User: The target is a winged helix DNA-binding domain-containing protein from Enterobacterales.

Target sequence: MRLSAIQKDVMFVLVDLTERKKINNPIRAMKLLGMLNSIRVTPIAASNFRTSCHTLTKHGLLIGFRDNRSLQLSFTLSETGRRLASQIYKLRTGMEY

Starting binder: QTIEEEVAETHKKLQKLMSGKYAKLFQAKLEGEAEEEEEDEVEEELRKLIDNFVMSLESLAEKYPSEKILELFEGYDLSEQVLEVIKNVLFN

The two are predicted to dock like this:
Amino acid sequence: MRLSAIQKDVMFVLVDLTERKKINNPIRAMKLLGMLNSIRVTPIAASNFRTSCHTLTKHGLLIGFRDNRSLQLSFTLSETGRRLASQIYKLRTGMEY
Amino acid sequence: QTIEEEVAETHKKLQKLMSGKYAKLFQAKLEGEAEEEEEDEVEEELRKLIDNFVMSLESLAEKYPSEKILELFEGYDLSEQVLEVIKNVLFN
Repeated sequence: MRLSAIQKDVMFVLVDLTERKKINNPIRAMKLLGMLNSIRVTPIAASNFRTSCHTLTKHGLLIGFRDNRSLQLSFTLSETGRRLASQIYKLRTGMEY
Repeated sequence: QTIEEEVAETHKKLQKLMSGKYAKLFQAKLEGEAEEEEEDEVEEELRKLIDNFVMSLESLAEKYPSEKILELFEGYDLSEQVLEVIKNVLFN
């Protein structure tokens, strides 16, 4: 499966949070978007971000969580997503976490 | 742009949920109807509209005090269930 640049960035940030920074709880979508925009030259439009995350979820690479009270969306990597994101992390940084 | 104009933009996104063809499905979701895991076009579109509204509201909360945002939404004719969602985004 081929991933877009936005999708690779999403997976990179999530695996960095989970494995390097040891943050294992789901990450709110708006917070994730903010983190992506801190590492990108051109900010991602929210609609493109939402579409990219939805596609990753449909492919089984992310797990989405919706808060029943606020309706806010959060994400984690699936097990399959973690393995692929680890490959992306190694390619970009030359390091394993 | 003023806070009033930006809140009005977010309110427009909310109106698509409250008074459009998805209004009954949105109301059911607010009431905690458990059901629906179906991946049809209607549920997919409802999900996109919810995300558009909620993320827009979160963006407002990053720029303006939550109390002022809520005051402006209270000036619209919104149900208590909808106001409760807004409060949960802004304060919890």

All structures and binding outcomes here are computer predictions, not measurements.

The first trial is K29A, in the binder's helix 2. Is it beneficial, detrimental or neutral?

Reply: Detrimental, by prediction. Neither side chain keeps a steady contact with the target, and binder N88 gains a hydrogen bond to the backbone of target R69, so the contacts don't explain the decline. The starting design remains the incumbent, the best so far.

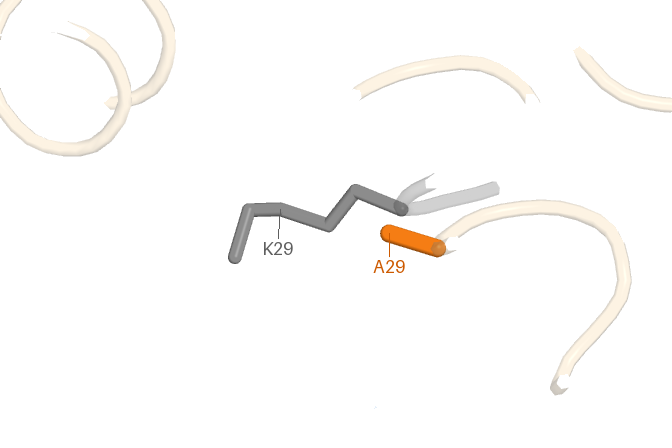
K29A has no target residue near enough to draw; close-ups show the old side chain in gray, the new in orange and target residues in blue. Here and below, any dashes link polar atoms that lie close in one sampled model; the discussion ignores those that don't recur across predictions.

User: Does V54H, in helix 3, hurt binding?

Reply: Yes, predicted binding suffers badly. Binder V54 rests against target L71 and Q72, whereas the variant has no reliable placement. The larger, more polar histidine probably fits poorly in that space.

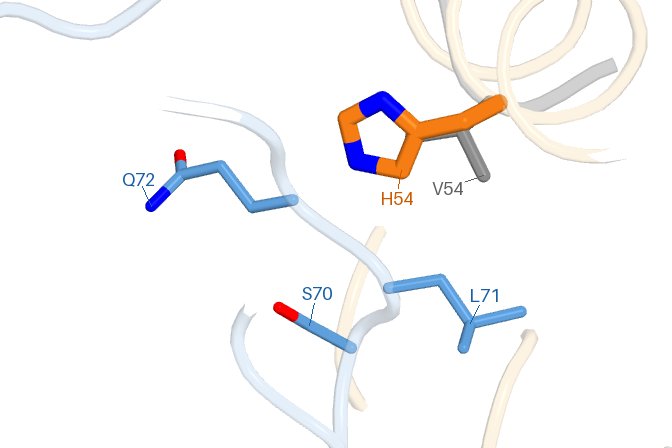
V54H is shown with target S70, L71 and Q72.

User: Does D51E, also in helix 3, make a weaker binder?

Reply: Yes, it is predicted to be far weaker. Binder D51 forms a salt bridge with target R66, but with glutamate the binding arrangement becomes uncertain. The charge is unchanged, so the longer side chain may position it badly.

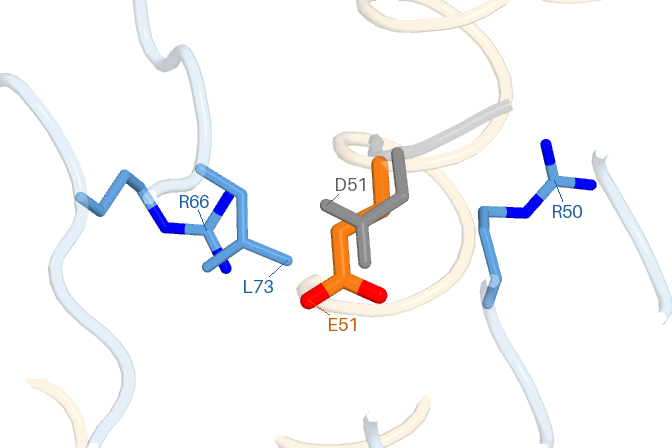
D51E is shown with target R50, R66 and L73.

User: Could D51W boost affinity?

Reply: No, computed affinity stays about level, and D51 is kept. Tryptophan trades the bridge for packing against target A29, F49, R50, L73 and F75. Binder K48 gains contact with target R50, while binder E44 and M55 lose target H54 and F49, respectively. The new packing may offset the losses, so bulk alone cannot explain the glutamate result.

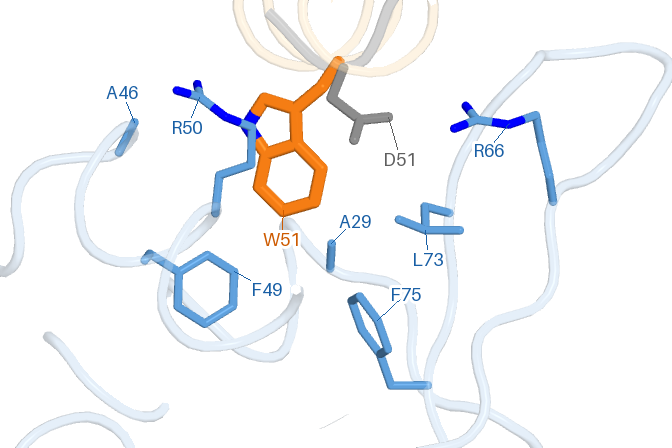
D51W is shown among target A29, F49, R50, R66, L73 and F75.

User: Does a variant combining D51E, V85Q, N88H and N92W outperform the incumbent?

Reply: No, it is predicted to underperform greatly, with no dependable binding arrangement. In the incumbent's helix 5, V85 lies against target S70 and L71, and N88 against target R69 and S70. The binder's terminal N92 has no lasting partner. D51E is damaging alone and could suffice here, but the other effects cannot be separated.

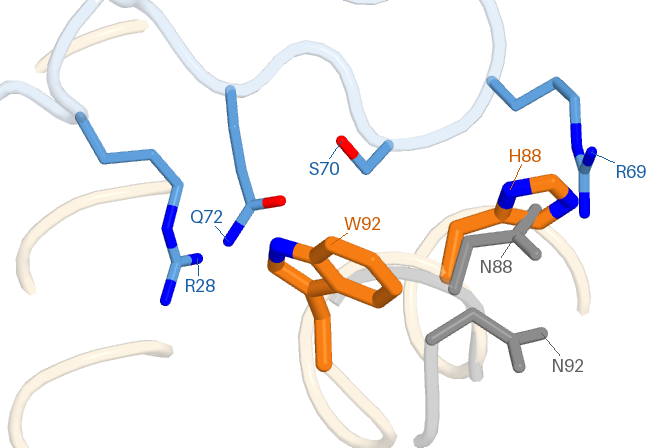
N92W and N88H are shown with target R28, R69, S70 and Q72, with the variant laid onto the earlier design's pose.

User: How would you label E62D, in helix 3: beneficial, detrimental or neutral?

Reply: Neutral in the prediction, so it is not adopted. Binder E62 only grazes target M30, and the shorter aspartate holds no contact. There seems to be little to lose.

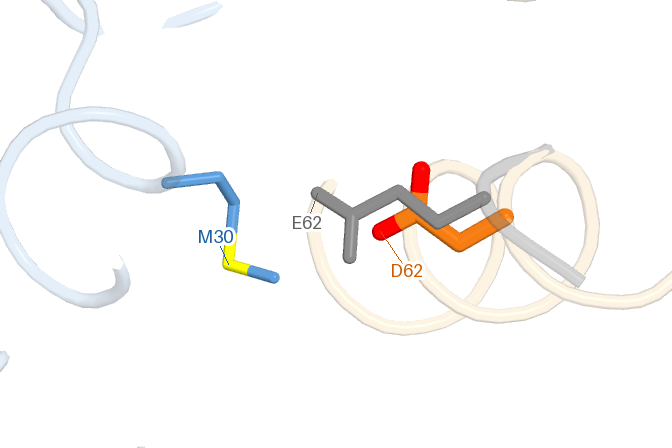
E62D is shown with target M30.

User: Does combining E44W, I50Y, E62D and N88T hurt binding?

Reply: Yes, modelled binding drops sharply, and the variant cannot be placed with confidence. In the incumbent's helix 3, E44 hydrogen-bonds to and leans on target H54 and pairs with target K58, while binder I50 meets target L71. Large aromatics might disrupt these contacts, and threonine might spoil those of binder N88, but no single cause is isolated.

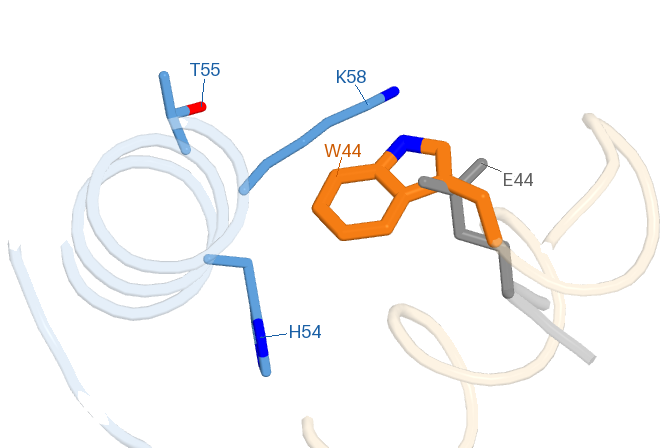
E44W is shown with target H54, T55 and K58.

User: Do E44D, D51K, V85L and N92V together weaken the binder?

Reply: Yes, it is predicted to be weaker, and it sits differently. Binder positions 44 and 51 lose their contacts, including the bridges to target K58 and R66. Binder L85 still meets target S70 and L71, and binder V92 reaches target A29, M30 and L73. Shortening one acid and reversing the other's charge plausibly costs more than the new packing returns.

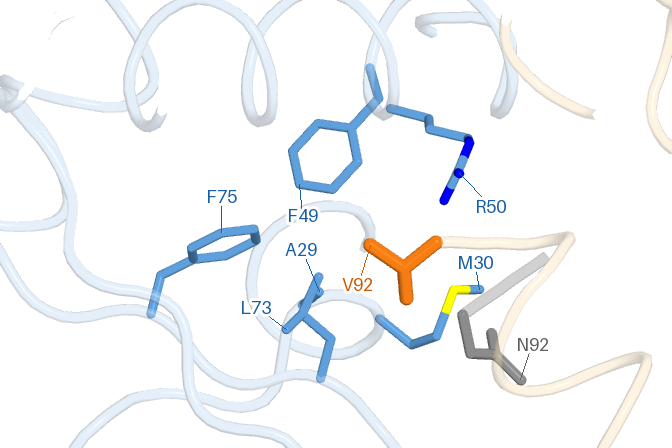
N92V is shown with target A29, M30, F49, R50, L73 and F75, with the old binder laid onto the new pose.

User: Could S59M, in helix 3, boost affinity?

Reply: Yes, predicted affinity rises, and this variant becomes the incumbent. Binder S59 just brushes target M30, whereas methionine settles against it. A longer, nonpolar side chain probably covers that hydrophobic residue better. The gain comes despite binder E44 losing its hydrogen bond and packing with target H54.

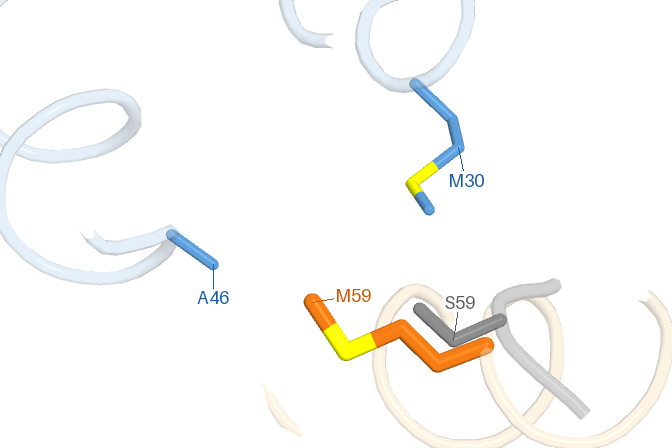
S59M is shown with target M30 and A46.

User: Does adding F26V, in helix 2, outperform this incumbent?

Reply: No, it is predicted to underperform, so F26 stays. The phenylalanine lightly touches target L71, and valine loses that contact. Binder I50 gains target R66, while binder M55 loses target A29. These shifts suggest that the ring may help support the binder's contact surface.

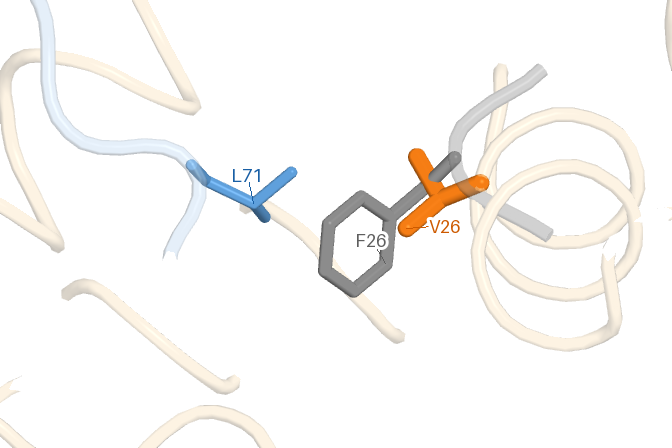
F26V is shown with target L71.

User: Is the set E44G, D51Y, E62Q and V89W beneficial, detrimental or neutral?

Reply: Detrimental, as modelled, and the binder shifts position. The replaced residues give up bridges to target K58 and R66 and contacts with target H54, M30, S70 and Q72. Instead, binder Y51 hydrogen-bonds to target D16 and meets I39, binder Q62 engages target I23 and N25, and binder W89, in helix 5, engages target K31 and M35. Removing the acidic anchors may allow the move, though no substitution is isolated.

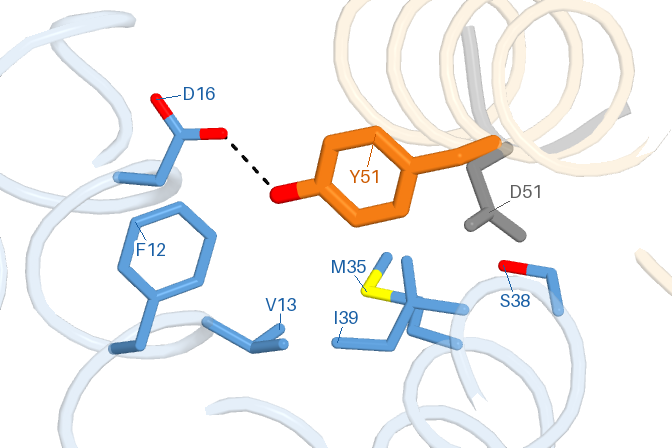
D51Y is shown with target F12, V13, D16, M35, S38 and I39, with the old binder laid onto the new pose.

User: Does I50W hurt binding?

Reply: Yes, the predicted loss is large. Binder I50 nestles against target L71, but tryptophan leaves no trustworthy complex. The site may lack room for an aromatic ring, which would also fit the earlier set containing I50Y.

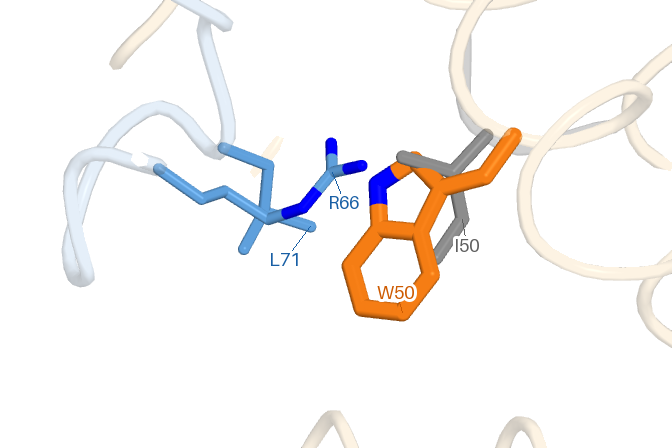
I50W is shown with target R66 and L71.

User: Does K48D, in helix 3, make a weaker binder?

Reply: No, a far stronger one by prediction, and it joins S59M in the incumbent. Binder K48 has no stable partner, whereas aspartate forms a salt bridge with target R50. Reversing the charge probably turns repulsion into attraction, outweighing the lost contact between binder M55 and target A29.

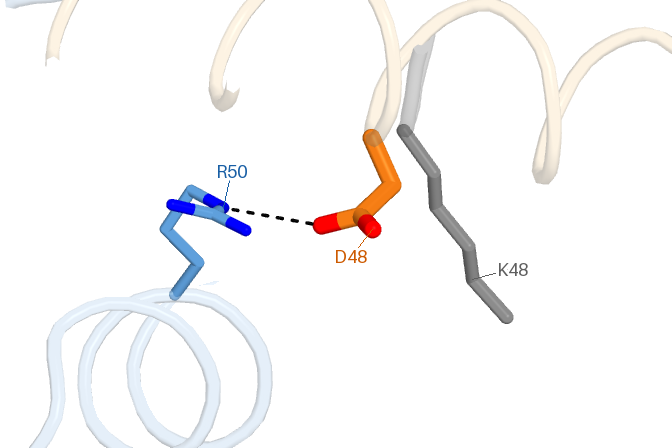
K48D is shown with target R50.

User: Could D40T, in a binder loop, boost affinity?

Reply: No, expected affinity stays about level, and the incumbent stands. Neither residue engages the target steadily, so this charge probably matters little.

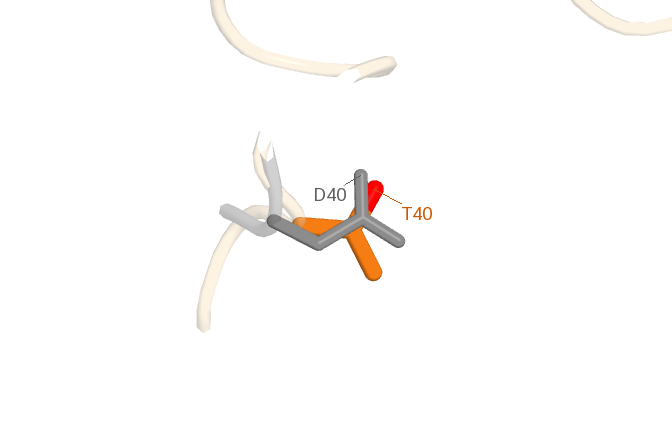
D40T is shown with no target residue close enough to draw.

User: Does R47L, in helix 3, outperform the incumbent?

Reply: No, predicted binding is on par, so R47 is retained. The arginine hydrogen-bonds to and rests on target H54, while leucine only skims target R66. Binder E35 loses a bridge to target R66 and binder N88 its bond to the target R69 backbone, but binder N92 gains a hydrogen bond to target Q72. These changes may roughly cancel.

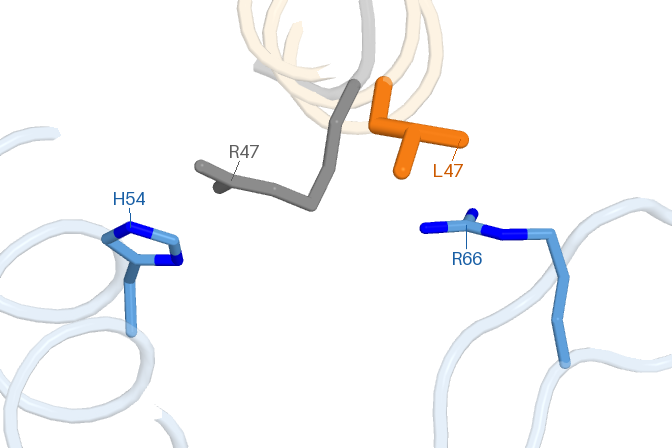
R47L is shown with target H54 and R66.

User: Are K29A, A34L, N52D and E62Q together beneficial, detrimental or neutral?

Reply: Beneficial in the prediction, and all four enter the incumbent. In helix 3, N52D turns a hydrogen bond with target R50 into a salt bridge and keeps the packing there. Binder A29 grazes target L71, binder L34 sits in a loop without a steady partner, and binder Q62 brushes target M30 as the glutamate does. Binder E35 and R47 lose target R66 and H54, respectively. The new bridge is a plausible cause, but N52D is not tried alone, and the set succeeds even though K29A by itself sets back the starting design.

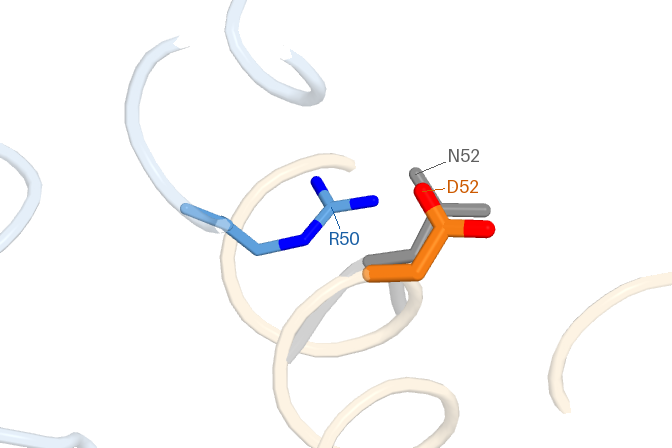
N52D is shown with target R50.

User: Which design is best overall?

Reply: The one carrying K29A, A34L, K48D, N52D, S59M and E62Q. It is predicted to bind far better than the start, with a confidently modelled interface.

Final binder: QTIEEEVAETHKKLQKLMSGKYAKLFQAALEGELEEEEEDEVEEELRDLIDDFVMSLEMLAQKYPSEKILELFEGYDLSEQVLEVIKNVLFN

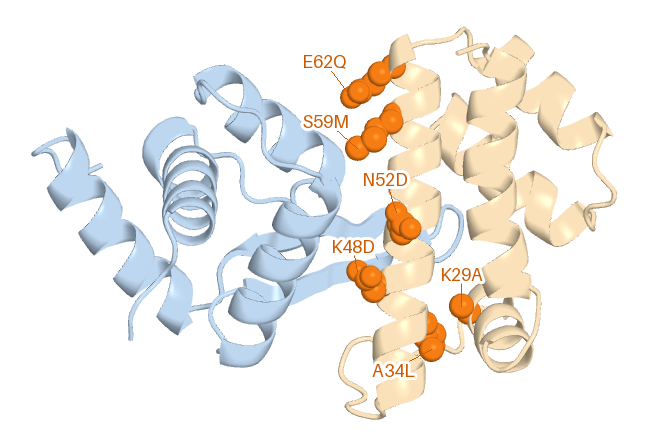
The final complex shows the target in pale blue, the binder in pale orange and the side chains that differ from the start as orange spheres.

User: What does this target want from a binder?

Reply: The predictions favor an acidic helix 3 facing the target's basic residues. Binder D48 and D52 pair with target R50, while binder E44, D51 and E58 pair with target K58, R66 and R28, respectively.

They also favor nonpolar side chains of fitting size: binder I50 and V54 against target L71, binder M55 against target M30, F49 and R50, and binder M59 against target M30. Near the binder's end, V85, N88, V89 and N92 add packing and hydrogen bonds along target R69 to Q72.

The predictions argue against tryptophan at binder position 50, histidine at 54, glutamate at 51, lysine at 48 and shrinking F26 to valine. Replacing E44 and D51 together also looks risky, since both sets that do so move the binder and lower its predicted binding.